# Side-chain swaps in a nanobody against a DUF493 protein

The target is a bacterial DUF493 domain-containing protein.

Target sequence: MDGHDPKDLLDFPCHYQFKAIGLADDSFRDGIVAAAGKITPVPEDAIKCSPSGKGTYQSVSLLLTLHNYQQLTDIYAAMRLVAGLKMLL

Starting nanobody, numbered sequentially rather than by an antibody scheme: EVQLLESGGGEVQPGGSLRLSCAASGFTFVLAILSWYRQAPGKQREWVSVIPLPDATSYAESVKGRFTISRDNAKNTLYLQMSSLRAEDTAVYYCAKLDLQGFSSRLYWGQGTLVTVKP

This is the structural model for those sequences.
């Protein structure tokens, strides 16, 4: 391992977890799900939301099957634009 | 074993700059979710910044536009470039690695490096 690009180390297809922290309202959750859905299907059992920060925020986790690295980068790029986002993991 | 070692802390005047480093080992660095946290005296540890991918960085509102997280995958080193420093930035800064396993998570911590912004 000498600092190679992450796309050289991931085996596709793979299961990957995206986790977004943002405002505790339905529009943020729906925005995150919609952002990922532009790139790959997001079934209901792939979604978990949890309260965070005394209920001011929520954690939206998506456990998705990715077929290539471009899908991973596209999902991150789409999620970054969602209103109410505070942290993207 | 996950090892994280912070350095680069020190005293600085308001408006000044510092770069923090975190030397990492014991895991595949290039695939890791890495972050900075800080803990001011008498306060709870708070999140500062995270870098899951080089171009997917996120920042706490209080540091946006002033701090930049980055990583050097060849050196297994995480950085925090801090500028326009203020008294409220005084804290012990911690490097952290986040493991996601299913829908749960675990944080691994470094020992911290102290940043003091003098009035």
């Amino acid at each position: 391992m000498d600092g190679h690009d992450p796309k050289d180390l991931l085996d596709f297809p793979c299961h990957y977890q995206f986790k977004a922290i943002g405002l505790a309202d339905d529009s943020f959750r729906d925005g995150i799900v919609a952002a990922a859905g532009k790139i790959t299907p997001v079934p209901e059992d792939a979604i978990k939301c949890s309260p965070s920060g005394k209920g001011t925020y929520q954690s939206v986790s998506l456990l998705l099957t990715l077929h290539n690295y471009q899908q991973l980068t596209d999902i991150y790029a789409a999620m970054r634009l969602v209103a109410g986002l505070k942290m993207l993991l | 074993e996950v090892q994280l070692l912070e350095s680069g802390g020190g005293e600085v005047q308001p408006g000044g700059s510092l770069r923090l480093s975190c030397a990492a080992s014991g895991f595949t660095f290039v695939l890791a979710i890495l972050s900075w946290y800080r803990q001011a005296p008498g306060k709870q540890r708070e999140w500062v910044s995270v870098i899951p991918l080089p171009d997917a960085t996120s920042y706490a509102e209080s540091v946006k536009g002033r701090f930049t997280i980055s990583r050097d995958n060849a050196k297994n080193t995480l950085y925090l470039q801090m500028s326009s420093l203020r008294a409220e930035d005084t804290a012990v800064y911690y490097c952290a690695k986040l493991d996601l396993q299913g829908f749960s998570s675990r944080l691994y911590w470094g020992q911290g490096t102290l940043v003091t912004v003098k009035p």

Every structure and binding change here is a computer prediction, with nothing measured in the lab.

## 1. Pro52Ala + Gln101Gly

Pro52Ala + Gln101Gly is predicted to diminish binding sharply. In the starting nanobody, CDR2's Pro52 rests against target Tyr76 and Leu89, while CDR3's Gln101 only grazes target Gln17. The variant has no reliable placement on the target. Losing the rigid proline ring is a plausible cause, though glycine could also loosen CDR3. The starting sequence remains the working design.

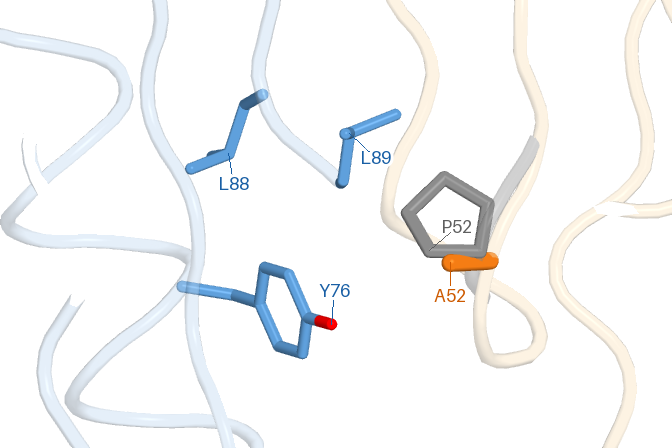
Pro52Ala overlaid on the earlier pose, with the old side chain gray, the new one orange, and target Tyr76, Leu88 and Leu89 blue. Throughout, dashed lines are the polar contacts of just the one model drawn; some don't hold up in repeat predictions, and the text doesn't count them.

## 2. Val50Leu + Leu100Asn

With Val50Leu + Leu100Asn, predicted binding diminishes. CDR2's Val50 originally meets target Met87 and Leu89, and CDR3's Leu100 lies against target Gln17. Leucine may crowd the first site, and asparagine offers less hydrophobic surface at the second, but the new pose is too uncertain to tell.

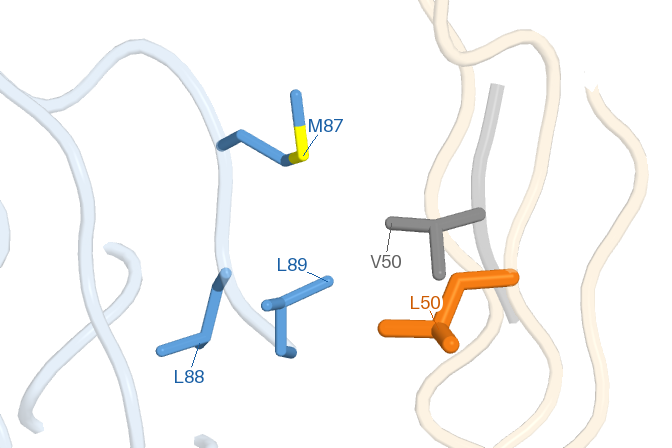
Val50Leu beside target Met87, Leu88 and Leu89.

## 3. Thr57Glu + Gln101Asn

Thr57Glu + Gln101Asn is predicted to leave binding about the same. CDR2 position 57 hydrogen-bonds to target Arg80 through its backbone, which glutamate can do just as threonine does. The binder's Asn101 skims target Gln17 as lightly as glutamine did. Neither swap is kept.

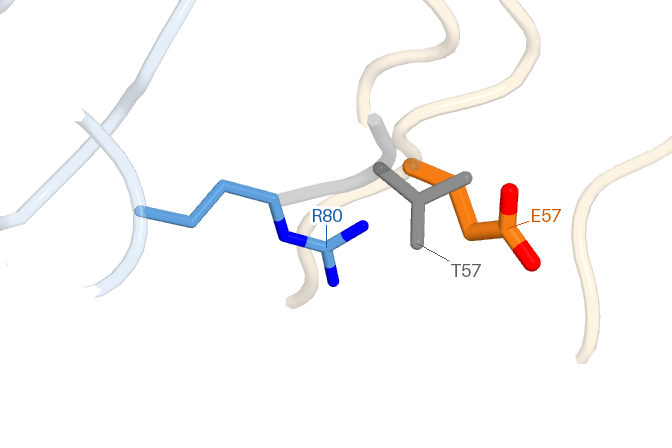
Thr57Glu next to target Arg80.

## 4. Asp55Asn + Phe103Arg

Pairing Asp55Asn + Phe103Arg is predicted to diminish binding greatly. In the working design, the backbone of CDR2's Asp55 bonds to target Arg80, and CDR3's Phe103 lies across target Lys48, Ser61 and Leu63. The variant cannot be placed with confidence. Both swaps make the binder more positive near basic target residues, which may explain the loss.

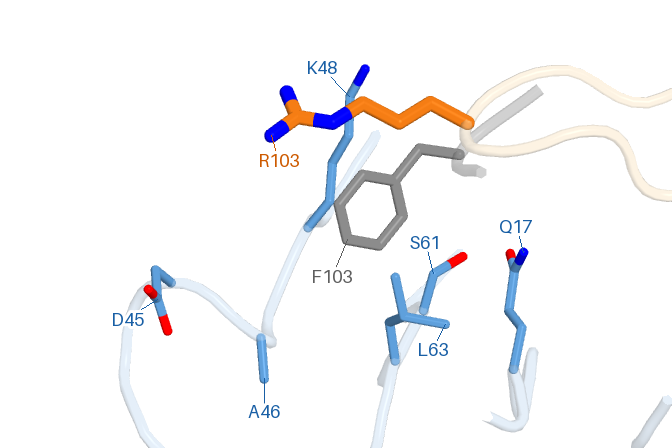
Phe103Arg overlaid on the earlier pose, near target Lys48, Ser61 and Leu63.

## 5. Ser58Thr + Gly102Leu

Ser58Thr + Gly102Leu is predicted to boost binding strongly, and the variant becomes the working design. In CDR2, threonine preserves serine's hydrogen bond to the backbone of target Leu88 and adds a methyl group that may steady the side chain.

CDR3 rearranges its contacts. Leu102 only brushes target Gln17, and the backbone hydrogen bond to that residue passes from binder position 102 to Gln101. Binder Leu100 reaches target Lys19, while binder Phe103 leaves target Ser61 and Leu63. In CDR1, Val30 picks up target His4. Either swap, or both, could drive the gain.

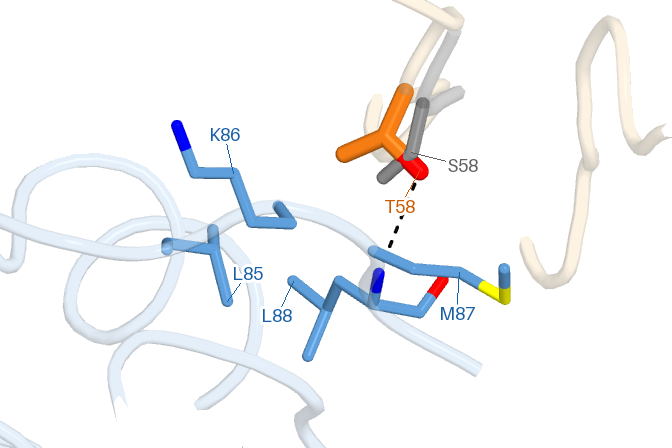
Ser58Thr alongside target Leu85, Lys86, Met87 and Leu88.

## 6. Phe103Asp

Predicted binding holds roughly steady with Phe103Asp. The binder's phenylalanine leans on target Lys48, whereas aspartate finds no lasting partner. The ring therefore seems to contribute little in this version of CDR3. With nothing gained, the working design keeps Phe103.

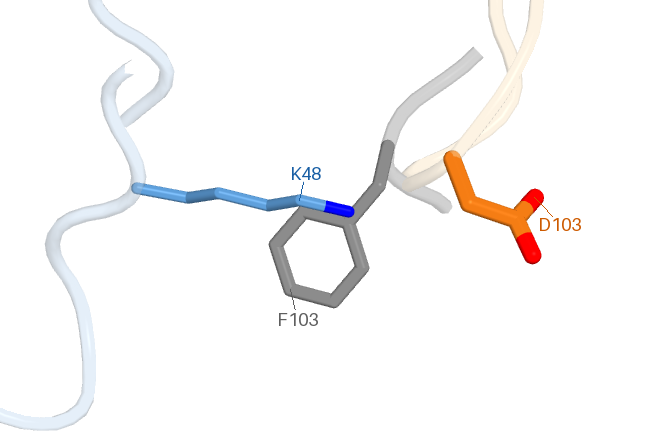
Phe103Asp near target Lys48.

## 7. Val30Leu + Phe103Glu

Val30Leu + Phe103Glu is predicted to diminish binding. Binder Val30 sits against His4, Asp5, Pro6 and Leu9 near the target's N-terminus, and leucine trades target Asp5 for Gly3. The framework's Asn73 also loses its hydrogen bond to the backbone of target His4.

Binder Glu103 forms a salt bridge with target Lys48, and binder Ser105 gains a hydrogen bond to target Lys19, but these do not compensate. Since position 103 tolerates aspartate, the extra bulk at 30 is the likelier culprit.

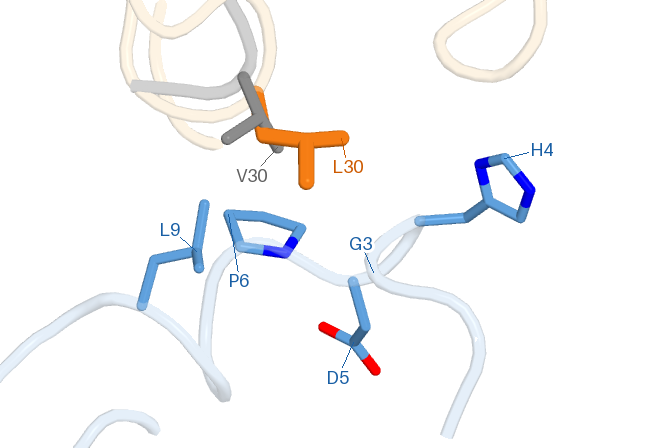
Val30Leu among target Gly3, His4, Asp5, Pro6 and Leu9.

## 8. Val30Ala + Ser105Glu

For Val30Ala + Ser105Glu, the prediction is a boost in binding, and both swaps join the working design. The smaller Ala30 keeps target His4 and Pro6 while giving up Asp5 and Leu9. In CDR3, Ser105 hardly reaches target Lys19, but the longer, negatively charged glutamate lies along the lysine and forms a salt bridge. That pairing is an appealing explanation, although an easier fit at position 30 may also help.

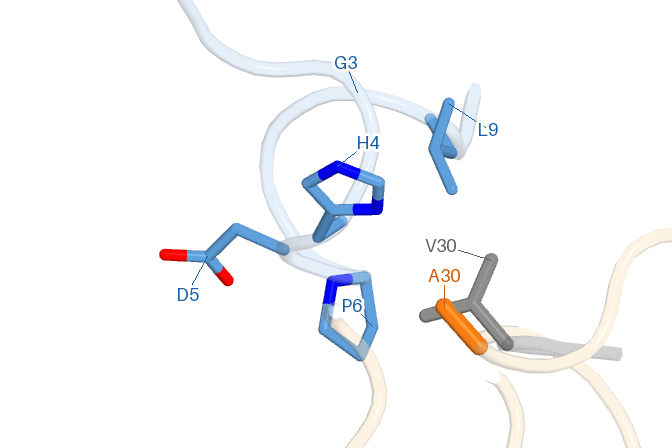
Val30Ala with target His4, Asp5, Pro6 and Leu9.

## 9. Pro54Ala

On its own, Pro54Ala is predicted to boost binding, and it is carried forward. Both residues at this CDR2 position touch Thr73 and Tyr76 on a target helix. The new contact appears nearby, where binder Ala56 settles against target Arg80. Proline restricts the backbone, so alanine may free the loop to follow the helix more closely.

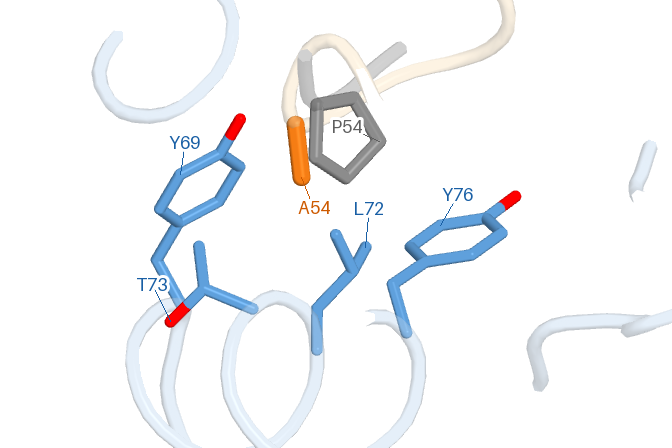
Pro54Ala facing target Tyr69, Leu72, Thr73 and Tyr76.

## 10. Leu31Tyr

Leu31Tyr is predicted to diminish binding steeply. CDR1's Leu31 nestles into a hydrophobic patch formed by target Pro6, Leu9 and Leu10, of which tyrosine retains only Leu10. Binder Thr28 picks up target Leu9, but binder Leu102 loses a contact it has by now made with target Lys48. The patch seems to suit a compact, branched side chain better than a long ring with a polar tip.

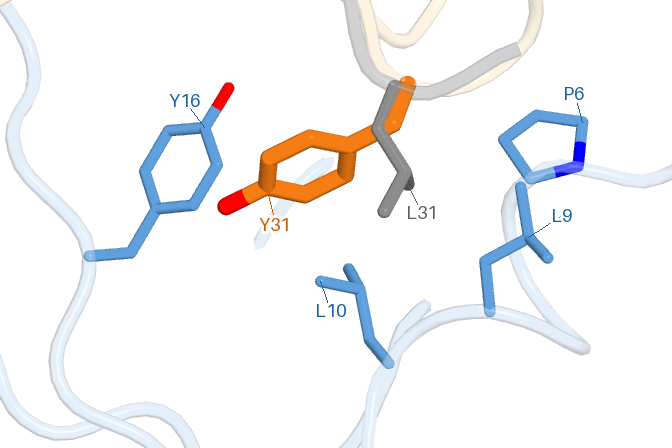
Leu31Tyr beside target Pro6, Leu9, Leu10 and Tyr16.

## 11. Leu31Tyr + Phe103Asn

With Leu31Tyr + Phe103Asn, predicted binding is again greatly diminished. Tyr31 touches target Leu9 and Leu10 but misses Pro6, and Asn103 lets go of target Lys48. Binder Ala54, Ala74 and Leu100 also part from target Tyr76, His4 and Leu89, respectively. The tyrosine is the main suspect, because it causes a large drop by itself.

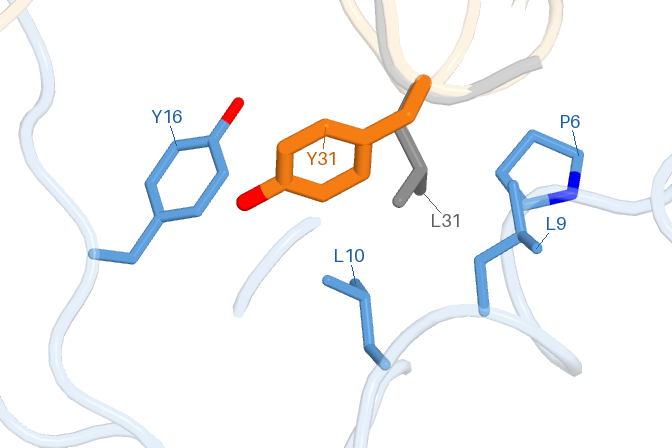
Leu31Tyr in this variant, with target Pro6, Leu9, Leu10 and Tyr16.

## 12. Val50Gln + Pro52Ala

Val50Gln + Pro52Ala is predicted to diminish binding severely. Locally, little looks amiss: Gln50 keeps target Leu89, adds Met87 and hydrogen-bonds to the Leu88 backbone, while Ala52 still meets target Tyr76 and Leu89.

The losses lie elsewhere. Binder Ala56 and Thr57 both release target Arg80, and binder Leu102 leaves target Lys48. A longer polar side chain at 50 or the missing proline may reshape CDR2 at a cost that the new hydrogen bond cannot repay.

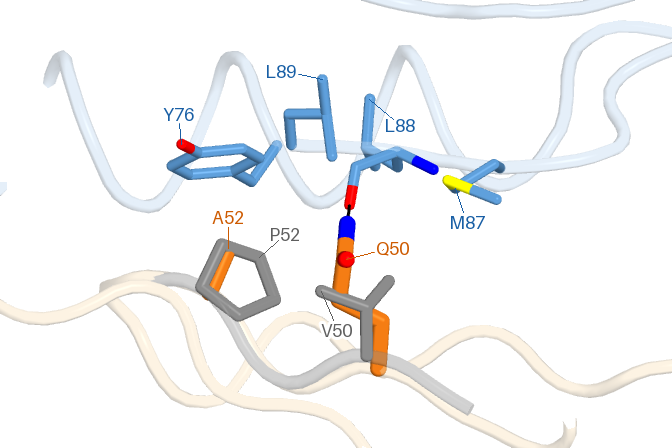
Val50Gln and Pro52Ala with target Tyr76, Met87, Leu88 and Leu89.

## 13. Ile33Leu + Pro52Trp

Combining Ile33Leu + Pro52Trp greatly diminishes predicted binding. CDR1's Ile33 and CDR2's Pro52 normally converge on target Leu89, with the proline also touching target Tyr76. No dependable pose emerges for the variant. Tryptophan may be too large for this shared space, though the altered branching at 33 could matter too.

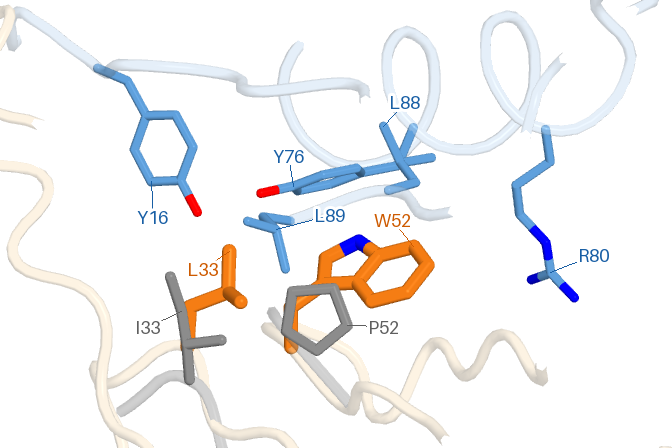
Ile33Leu and Pro52Trp near target Tyr16, Tyr76, Arg80, Leu88 and Leu89.

## 14. Leu31Tyr + Val50Ser

Leu31Tyr + Val50Ser is predicted to diminish binding by a wide margin. Tyr31 merely grazes target Leu9 in the patch leucine filled, and Ser50 replaces valine's contact with target Leu89 with a faint touch on Leu88 and Leu89. The nanobody shifts, separating its Ala54, Ala74 and Leu100 from target Tyr76, His4 and Gln17, respectively. Weakening both hydrophobic anchors probably lets it slide.

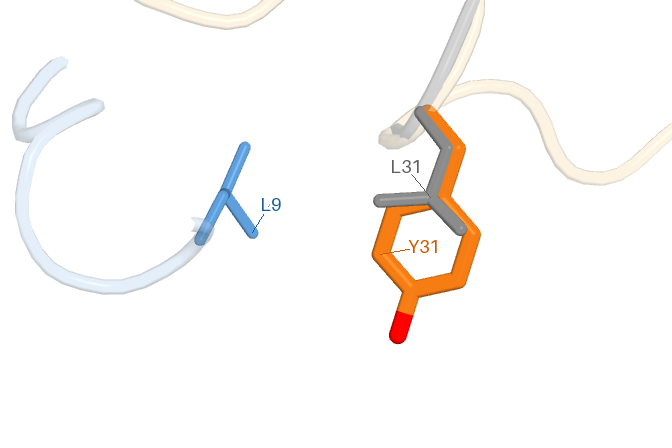
Leu31Tyr near target Leu9, with the old binder overlaid on the new pose.

## 15. Ile33Leu + Ala56Arg

Under Ile33Leu + Ala56Arg, predicted binding diminishes sharply. Leu33 keeps isoleucine's contact with target Leu89. Where Ala56 fitted against target Tyr76 and Arg80, however, the new arginine puts a positive charge beside that of Arg80.

The pose moves. Binder Asp55 gains a salt bridge to target Arg80, but binder Ala30, Pro52 and Ala54 lose target His4, Tyr76 and Thr73, respectively. Repulsion and crowding are likely causes, although Ile33Leu is untested alone and may share the blame.

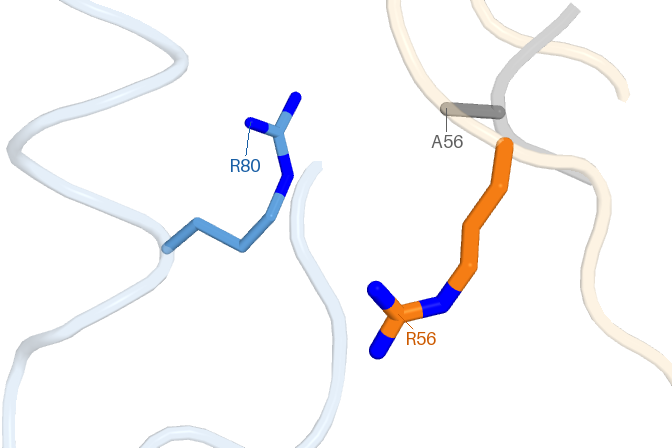
Ala56Arg beside target Arg80, with the old binder overlaid on the new pose.

## 16. Val50Asp + Ala54Pro

Val50Asp + Ala54Pro is predicted to diminish binding heavily. In the working design, Val50 meets target Leu89 and Ala54 meets target Thr73 and Tyr76, but the variant's placement is unresolved. Restoring proline reverses an earlier gain, and aspartate probably adds a further penalty by bringing a charge into a hydrophobic site.

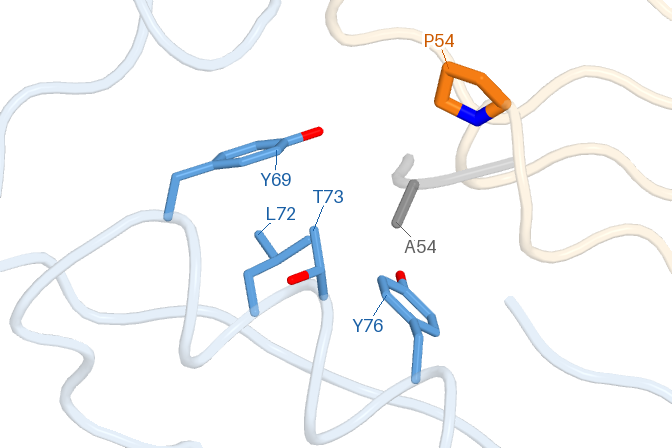
Ala54Pro overlaid on the earlier pose, facing target Tyr69, Leu72, Thr73 and Tyr76.

## 17. Thr58Val

The single swap Thr58Val is predicted to diminish binding greatly. Binder Thr58 rests against target Met87 and hydrogen-bonds to the backbone of target Leu88. Valine only skims that strand, and binder Leu102 loses target Lys48. Because valine has nearly threonine's shape, with a methyl in place of the hydroxyl, the result points to the hydrogen bond as the important feature.

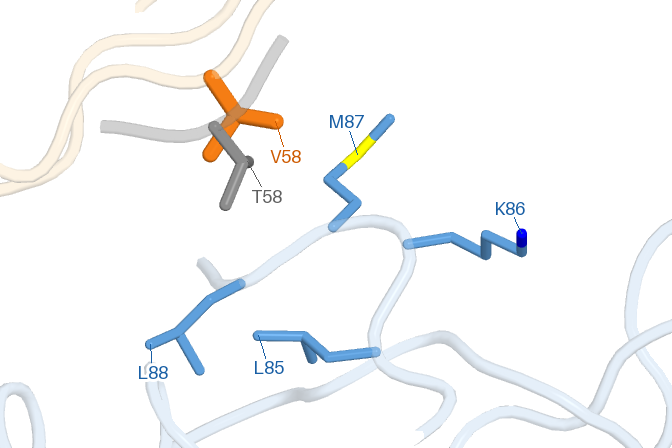
Thr58Val alongside target Leu85, Lys86, Met87 and Leu88.

## 18. Thr58Met

Thr58Met also diminishes predicted binding steeply. Methionine stretches across target Leu85, Met87 and Leu88, but cannot reproduce threonine's hydrogen bond. Binder Ala56 comes off target Arg80, and binder Leu102 off target Lys48. Extra hydrophobic contact seems a poor substitute for a well-placed hydroxyl.

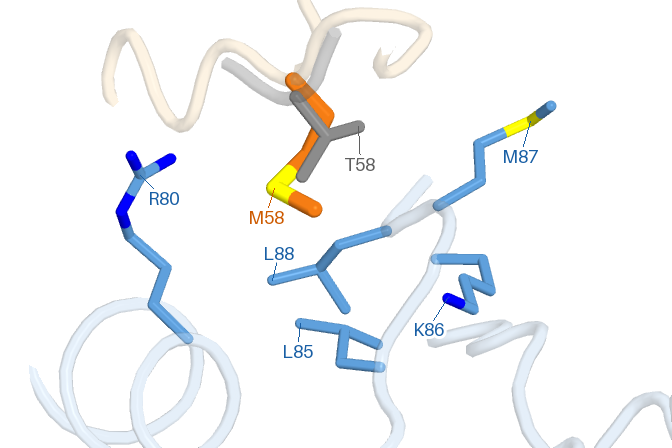
Thr58Met with target Arg80, Leu85, Lys86, Met87 and Leu88.

## 19. Leu53Phe + Glu105Asp

Leu53Phe + Glu105Asp is predicted to diminish binding sharply. CDR2's Leu53 spans target Pro6 and Leu72. Phenylalanine keeps Pro6 but exchanges Leu72 for target Tyr69, Thr73 and Tyr76, while binder Ala54, Ala56 and Leu102 lose target Thr73, Arg80 and Lys48, respectively.

Binder Asp105 preserves the salt bridge to target Lys19. This suggests that the ring is wedging CDR2 away from the helix, although the shorter acid could also tug on CDR3.

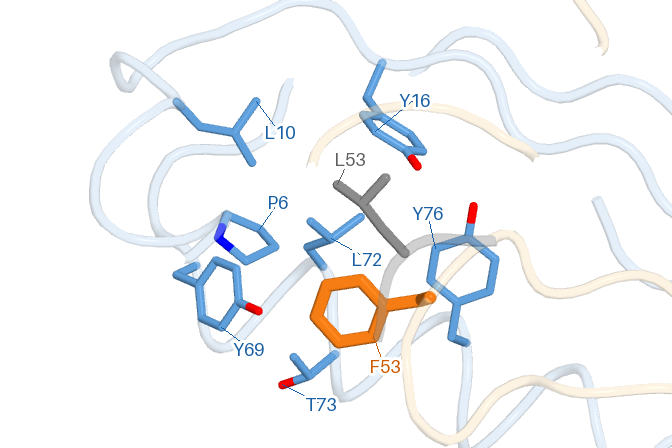
Leu53Phe among target Pro6, Tyr69, Leu72, Thr73 and Tyr76.

## The final design

The best design overall is variant 9, which carries Val30Ala + Pro54Ala + Ser58Thr + Gly102Leu + Ser105Glu. It is predicted to bind far better than the starting nanobody, and its interface is modelled with confidence.

Final sequence: EVQLLESGGGEVQPGGSLRLSCAASGFTFALAILSWYRQAPGKQREWVSVIPLADATTYAESVKGRFTISRDNAKNTLYLQMSSLRAEDTAVYYCAKLDLQLFSERLYWGQGTLVTVKP

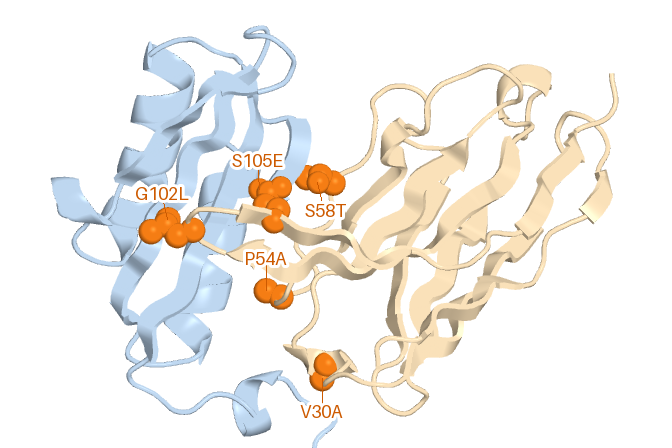
The whole final complex, with the target pale blue, the binder pale orange and the side chains that differ from the start as orange spheres.

## What this target wants from a binder

At the target's C-terminal strand, the predictions favor hydrophobic cover beside a precise hydrogen bond. Binder Ile33, Val50, Pro52, Leu98 and Leu100 surround target Leu89, and binder Trp47 meets target Met87. Binder position 58 calls for a small hydroxyl side chain, such as threonine, that reaches the backbone of target Leu88.

Along the target's helices and N-terminus, they favor modest aliphatic residues. Binder Leu31 covers target Pro6, Leu9 and Leu10, and binder Leu53 bridges target Pro6 and Leu72. Alanines suit binder positions 30, 54 and 56, while position 57 holds target Arg80 through its backbone.

In CDR3, the favored design pairs Glu105 with target Lys19 and sets Leu100 and Leu102 against target Gln17, though none of these is tested alone. Binder positions 101 and 103 appear more forgiving.

The predictions argue most directly against tyrosine at binder position 31, proline at 54 and losing the hydroxyl at 58. Paired swaps also caution against replacing Val50 or Pro52, adding bulk at 30 or 53, and placing a positive charge beside target Arg80.